# Reading a minibinder interface on a Chromobacterium phage tail assembly protein

The surface this binder covers on the Chromobacterium phage tail assembly protein is mostly helical, with loops along its edges. It presents a mix of acidic, uncharged polar and hydrophobic side chains. The binder has 71 residues and meets that surface with its second and third helices.

Target sequence: MQDKDPITLDQPIQRGQTQIAAIRISKPSAGQLRGTKLVDLLQMDVGALITLLPRITLPPLTEQEVQAMDPADLTECGIAVASFLGKKERQPSEADTASPAA

Starting binder: SAEESFDMFERRVRAHAPDAREAANWLGFIARQRALVRKYIADGSPRSRERMRRLINHVEWMLDLLEEMNS

Here is the predicted structure of the unmutated complex.
Amino acid sequence: MQDKDPITLDQPIQRGQTQIAAIRISKPSAGQLRGTKLVDLLQMDVGALITLLPRITLPPLTEQEVQAMDPADLTECGIAVASFLGKKERQPSEADTASPAA
Amino acid sequence: SAEESFDMFERRVRAHAPDAREAANWLGFIARQRALVRKYIADGSPRSRERMRRLINHVEWMLDLLEEMNS
């Protein structure tokens, strides 16, 4: 498993009296990508990231936390996701992102 | 310079986007990234410089993809 370096957040995420100051993003599995489109993830679409990041972050973020994330921090997350998905040879499969949202 | 890179990115979009709607979408994406890069430059820290580098590389890669699809 290739891990990315932890992302240190410019604006830590507040959880009650504690803060999440850094997160790690793991390589998404095909199942974790369901409900997202590759092009949306490559363009760092906020909606796609709100769907995906809770499934692949450590500690796991909630959708609300992703929605409230600082844009610079969210962009770093998006780049990390895209690097897992787009640095290989062209992916021929559009079916990976065709799943209806649950 | 970073500004020159983003000026070139805009020219690449205009040259290769398949229609005006797609060009506007891509130019909007580029504008948002340019604004973020400007914040990284103002900050000036090694961390912000690395974030800037990663972001510029990502935009460049996306434009390579756009050009391949429409060449």
């Amino acid at each position: 498993m290739q891990d990315k370096d932890p992302i240190t957040l410019d604006q830590p995420i507040q959880r009650g009296q504690t803060q999440i100051a850094a997160i790690r993003i793991s390589k998404p599995s095909a199942g974790q990508l369901r409900g997202t489109k590759l092009v949306d993830l490559l363009q760092m679409d906020v909606g796609a990231l709100i769907t995906l990041l809770p499934r692949i972050t450590l500690p796991p973020l909630t959708e609300q936390e992703v929605q409230a994330m600082d844009p610079a921090d969210l962009t770093e997350c998006g780049i990390a996701v895209a690097s897992f998905l787009g640095k290989k040879e062209r992916q021929p499969s559009e079916a990976d992102t065709a799943s209806p949202a649950a | 310079s970073a500004e020159e890179s983003f000026d070139m990115f805009e020219r690449r979009v205009r040259a290769h986007a398949p229609d005006a709607r797609e060009a506007a979408n891509w130019l909007g994406f580029i504008a948002r990234q340019r604004a973020l890069v400007r914040k990284y430059i103002a900050d000036g820290s090694p961390r912000s410089r690395e974030r800037m580098r990663r972001l510029i590389n990502h935009v460049e890669w996306m434009l390579d993809l756009l050009e391949e699809m429409n060449s």

The structures and changes in binding described here all come from computation, not experiment. Each step makes one or two swaps in the best design so far, called the reference, and ranks the variant against it.

## Step 1: L36M

Binder L36, on helix 2, starts out against target A72 and T75. Swapping it for methionine gives a gain in predicted affinity, and the variant becomes the reference.

M36 touches target P71 and A72, while binder W61 picks up target A82. The longer, more flexible side chain probably helps by reaching the proline ring.

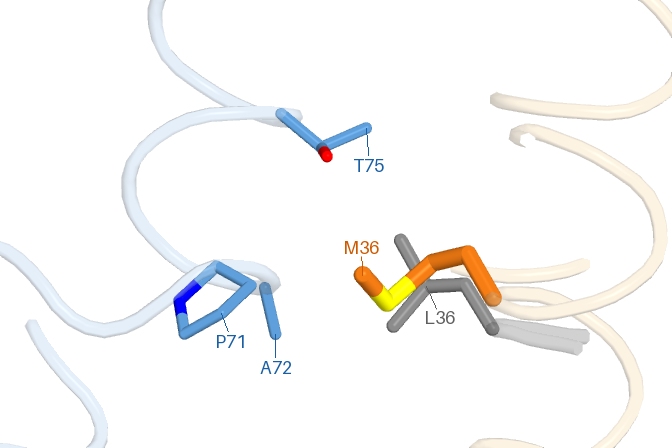
L36M beside target P71, A72 and T75, with the old side chain gray, the new one orange and target residues blue. In every panel, a dashed line is a polar contact in that particular model; the text follows the consensus of the predictions, so the two can differ.

## Step 2: R54Y

On helix 3, binder R54 forms a salt bridge with target E76. Predicted affinity for the R54Y variant drops sharply, so arginine stays.

The tyrosine lies against target I79, and binder R47 and R51 lose contacts with target T8. A neutral ring apparently cannot replace a positive charge beside the glutamate.

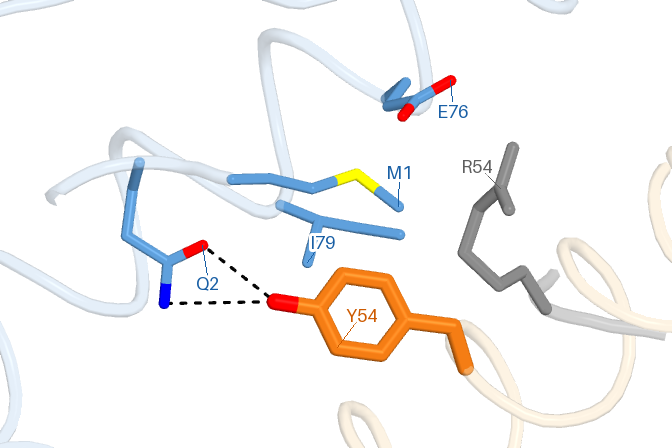
R54Y with target M1, Q2, E76 and I79.

## Step 3: M62V

Binder M62, further along helix 3, contacts target L42 and Q43. In simulations of the complex, the M62V variant is predicted to bind far more favorably than the reference, and the swap is carried forward.

V62 touches only target L42, so a shorter contact list need not mean a worse design. Space here may be tight, with a compact side chain letting the helix seat better.

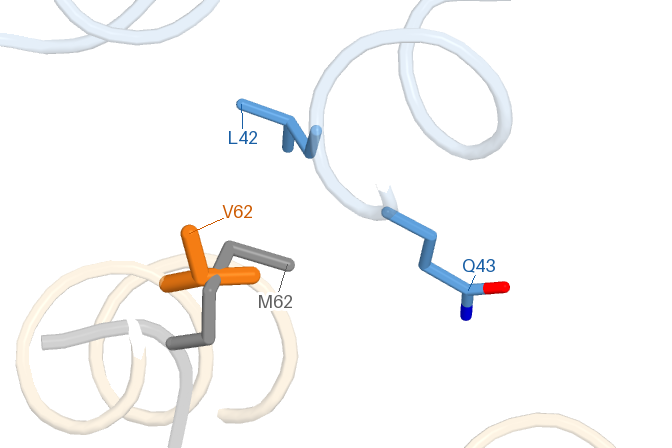
M62V next to target L42 and Q43.

## Step 4: R47P and R54L

Both swaps replace helix 3 arginines. R47 hydrogen-bonds to the target's T8 backbone and pairs with its D10, while R54 pairs with target E76. The result is a large loss in predicted affinity, and neither swap is kept.

Neither new residue holds a lasting contact, and binder R51 loses its hydrogen bond to target T8. Lost charge pairing is a likely cause, and proline may also disturb the helix, but the swaps' shares cannot be separated.

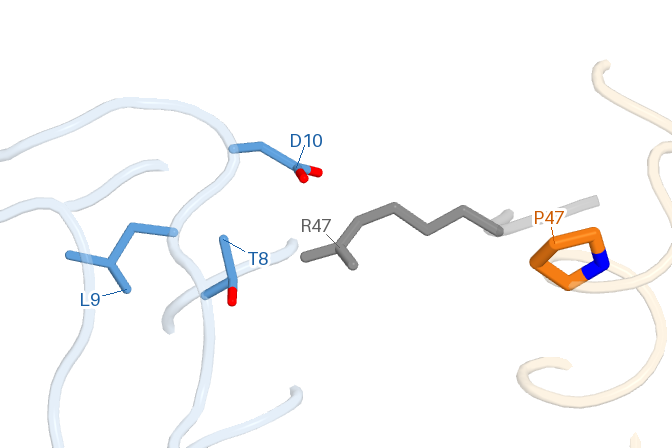
R47P near target T8, L9 and D10.

## Step 5: W26N and L65I

Binder W26, on helix 2, only grazes target Q43, and L65, on helix 3, rests on target L42. Predicted affinity for the double variant goes up, and both swaps join the reference.

N26 hydrogen-bonds to target Q43, and I65 touches target L42 and G86. Binder H58 gains a hydrogen bond to the target's L42 backbone, while binder W61 gains target L42 and loses S83. The benefit could come from the new polar pairing, the adjusted packing or both.

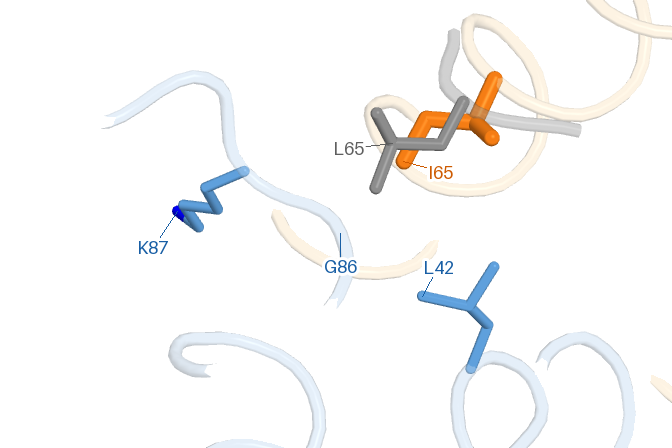
L65I with target L42, G86 and K87.

## Step 6: R54K

This swap puts lysine in place of the binder arginine that pairs with target E76. The modelled R54K variant binds about as favorably as the reference, which keeps R54.

K54 preserves the salt bridge and also touches target I79. Set beside the tyrosine result, this suggests that positive charge matters more here than which residue supplies it.

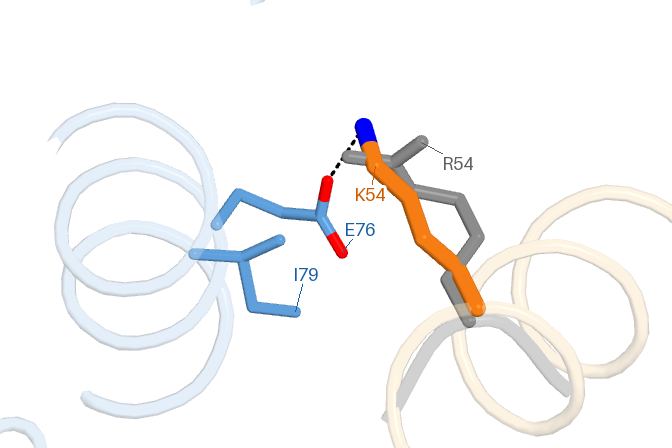
R54K beside target E76 and I79.

## Step 7: M36F and L55E

Binder M36 covers target P71 and A72, and L55, on helix 3, sits against target T75 and I79. Together the swaps bring a large predicted loss of affinity and are dropped.

F36 retains only target P71, and E55 only target T75. Binder R51 gains target A72 but loses its hydrogen bond to T8. A carboxylate facing a hydrophobic patch, close to target E76, is a plausible culprit, though the rigid phenylalanine may contribute.

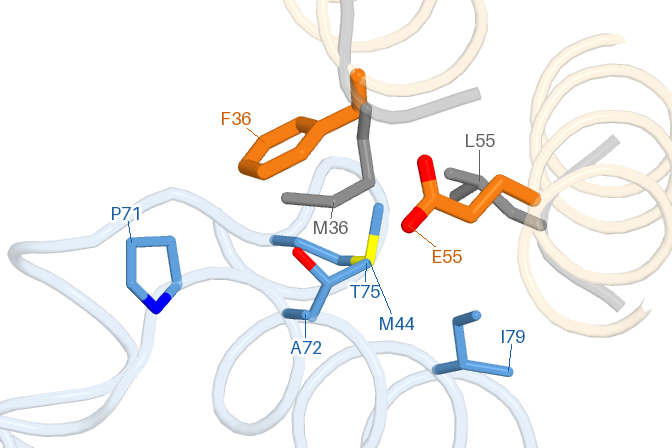
M36F and L55E among target M44, P71, A72, T75 and I79.

## Step 8: W61H

Binder W61, on helix 3, spreads across target L42, A82, G86 and K87. Predicted affinity for the W61H variant stays about the same, and the reference is unchanged.

The histidine makes no persistent contact with the target. The contacts do not explain this tolerance, and the tryptophan may contribute less than its footprint suggests.

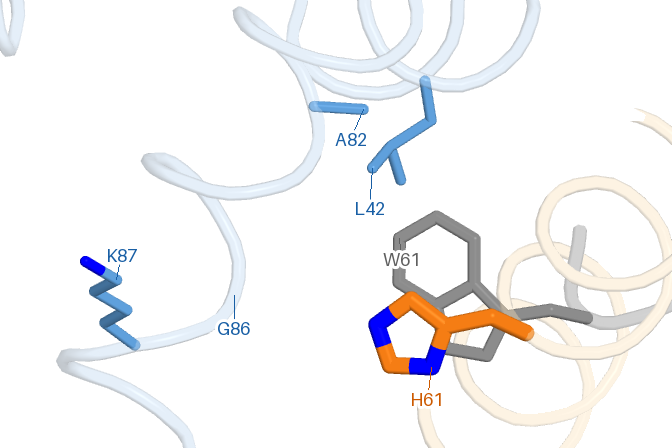
W61H with target L42, A82, G86 and K87.

## Step 9: M36N

Here asparagine replaces the binder methionine lying over target P71 and A72. The M36N variant is predicted to bind less favorably than the reference, so M36 remains.

N36 just brushes target T75. It is probably too short and too polar to cover the nonpolar patch that methionine reaches.

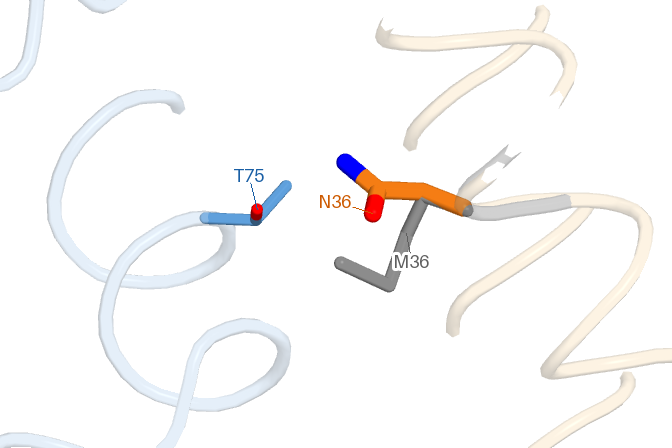
M36N near target T75, with the old binder overlaid on the new pose.

## Step 10: L55F and I65F

On helix 3, binder L55 contacts target T75 and I79, and I65 contacts target L42 and G86. Putting phenylalanine at both costs a great deal of predicted affinity, and the reference stands.

F55 touches target A72, T75, E76 and I79, and F65 touches target L38 and L42. The binder shifts: its Y40 gains a hydrogen bond to target D10, while its Q33 and W61 lose target M44 and A82, respectively. One or both rings may be too bulky for the original fit.

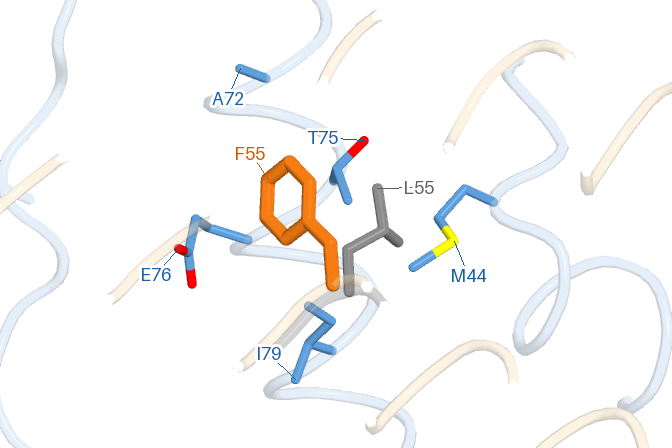
L55F among target M44, A72, T75, E76 and I79.

## Step 11: W61F

Phenylalanine replaces the binder tryptophan that spans target L42, A82, G86 and K87. Predicted affinity for the W61F variant is essentially unchanged, and W61 stays.

F61 keeps target A82 and G86. As with histidine, a smaller ring seems to be enough.

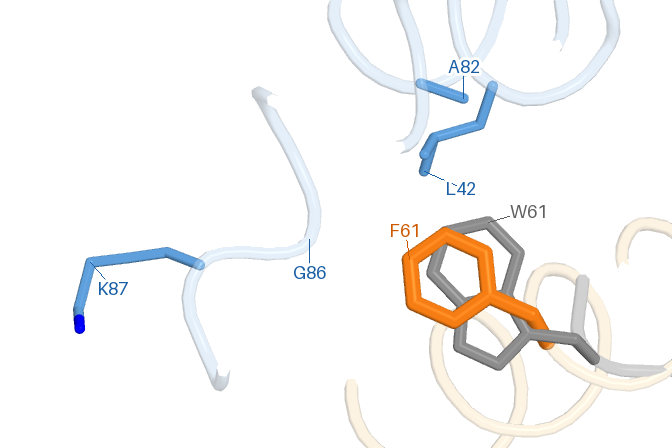
W61F beside target L42, A82, G86 and K87.

## Step 12: F29L

Binder F29, on helix 2, leans on target Q43. In the modelled complex, the F29L variant binds far less favorably than the reference and is set aside.

Leucine still touches target Q43, but binder Q33 loses target M44 and binder L66 loses target V39, while binder R47 gains a contact with target T8. The broad aromatic ring may support the surrounding packing in a way leucine cannot.

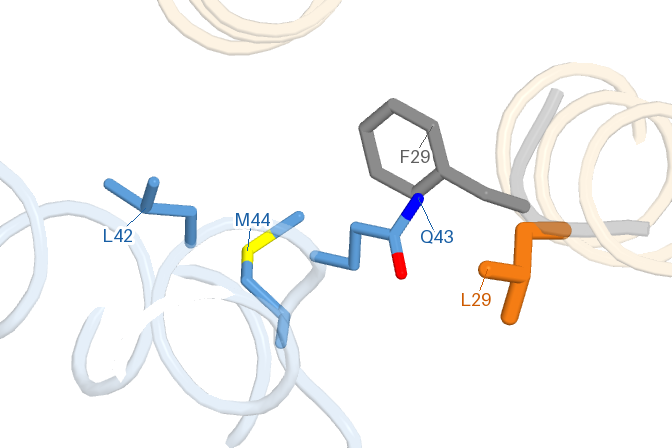
F29L with target L42, Q43 and M44.

## Step 13: M36V and I65Q

Binder M36 meets target P71 and A72, and I65 meets target L42 and G86. This pair of swaps yields a large loss in predicted affinity, so neither is carried forward.

V36 only skims target T75, and Q65 hydrogen-bonds to the target's K87 backbone. Binder W61 and L66 pick up target R90 and Q43, respectively, but binder H58 loses its hydrogen bond to target L42. Both swaps give up nonpolar packing, and either could account for the loss.

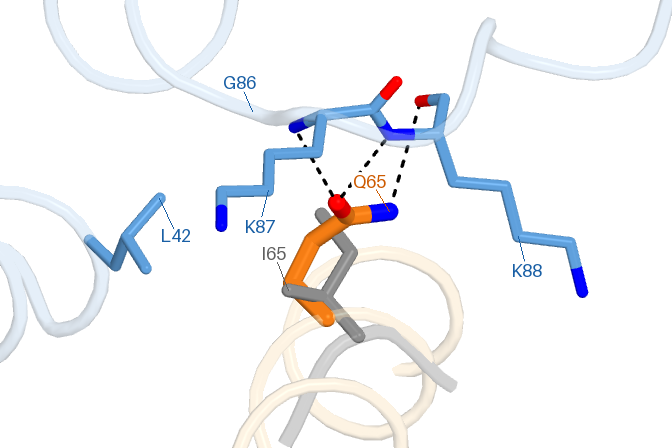
I65Q near target L42, G86, K87 and K88, with the old binder overlaid on the new pose.

## Step 14: V62L

Binder V62 sits against target L42, and leucine adds one carbon. Predicted affinity for the V62L variant falls steeply, so valine stays.

L62 touches target L42 and Q43, just as methionine does in the starting design. Both longer residues rank far below valine, which supports the idea of a size limit here.

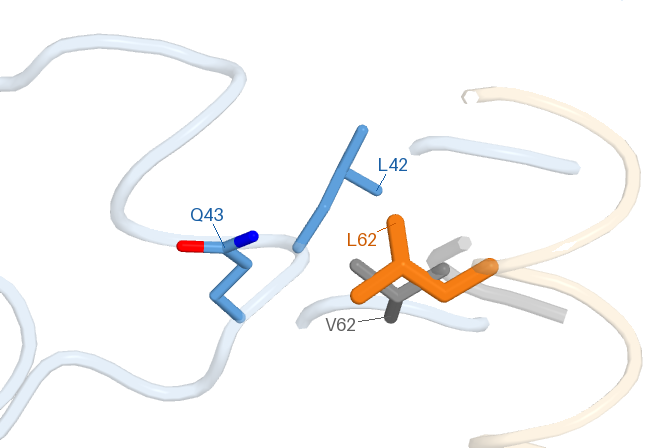
V62L next to target L42 and Q43.

## Step 15: L55Q

Binder L55, which lies on target T75 and I79, now changes alone. The modelled L55Q variant binds much less favorably than the reference, and leucine is retained.

Q55 keeps target T75 but loses I79. Binder R51 trades its backbone hydrogen bond from target T8 to A72, binder R47 adds contact with target D10, and binder Q33 loses target M44. Target I79 probably needs a nonpolar partner, which also fits the variant containing L55E.

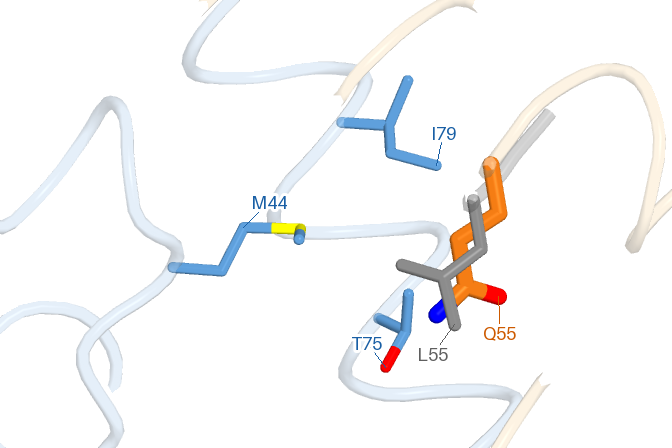
L55Q with target M44, T75 and I79.

## Step 16: E60Q

Binder E60, on helix 3, has no lasting contact with the target. Swapping it for glutamine leaves predicted affinity about level, and the reference keeps E60.

Q60 does not engage the target either, so this charge appears to matter little to the interface.

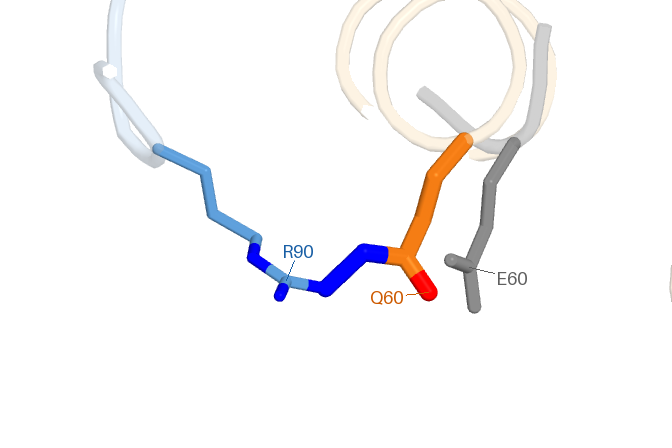
E60Q shown with target R90.

## Step 17: L66I

Binder L66, near the end of helix 3, touches target V39. From simulations, the L66I variant is expected to bind about as favorably as the reference, so L66 stays.

I66 leaves target V39 and makes only glancing contact with target Q43. That suggests the V39 contact is not essential in itself.

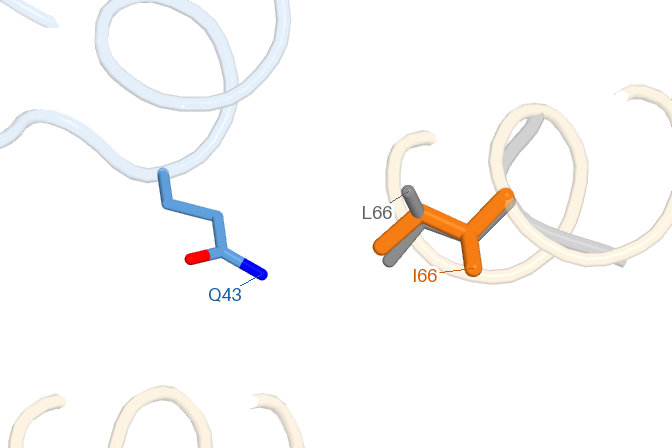
L66I near target Q43, with the old binder overlaid on the new pose.

## The final design and what the target wants

The best design in the series is the reference from step 5, carrying W26N, L36M, M62V and L65I. Its predicted binding is far better than that of the start, and its interface is modelled with confidence.

Final binder: SAEESFDMFERRVRAHAPDAREAANNLGFIARQRAMVRKYIADGSPRSRERMRRLINHVEWVLDILEEMNS

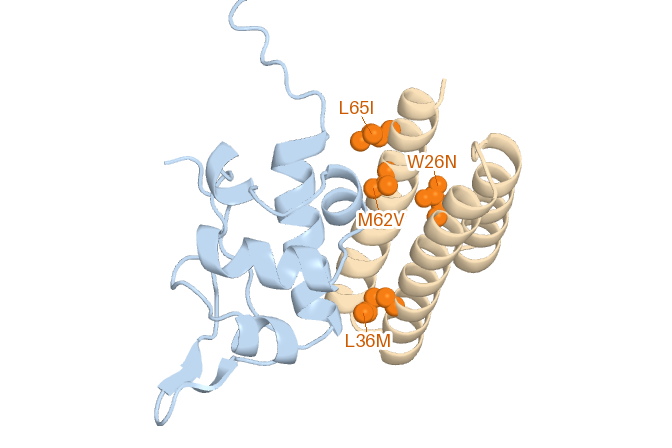
The whole final complex, with the target pale blue, the binder pale orange and the side chains that differ from the start as orange spheres.

The predictions favor positive charge opposite the target's acidic residues. Binder R47 pairs with target D10, R51 with target D10 and D73, and R54 with target E76. Only position 54 is tested alone, and there lysine serves about as well as arginine, while tyrosine does far worse.

At the nonpolar contacts, they favor particular sizes and shapes. That means methionine at binder position 36 over target P71 and A72, leucine at 55 against target T75 and I79, and a compact valine at 62 against target L42. Phenylalanine at 29, beside target Q43, is strongly preferred to leucine.

Binder N26 and I65 are favored as a pair, supplying a hydrogen bond to target Q43 and packing against target L42 and G86. Binder N25, Q33, Y40 and H58 also line the interface but are never varied. Positions 60, 61 and 66 tolerate the swaps tried.

The predictions argue against removing the charge at binder position 54, putting polar residues at 36 or 55, lengthening 62, or placing bulky rings at 55 and 65 together. On this surface they reward matched charge and fit more reliably than extra contacts.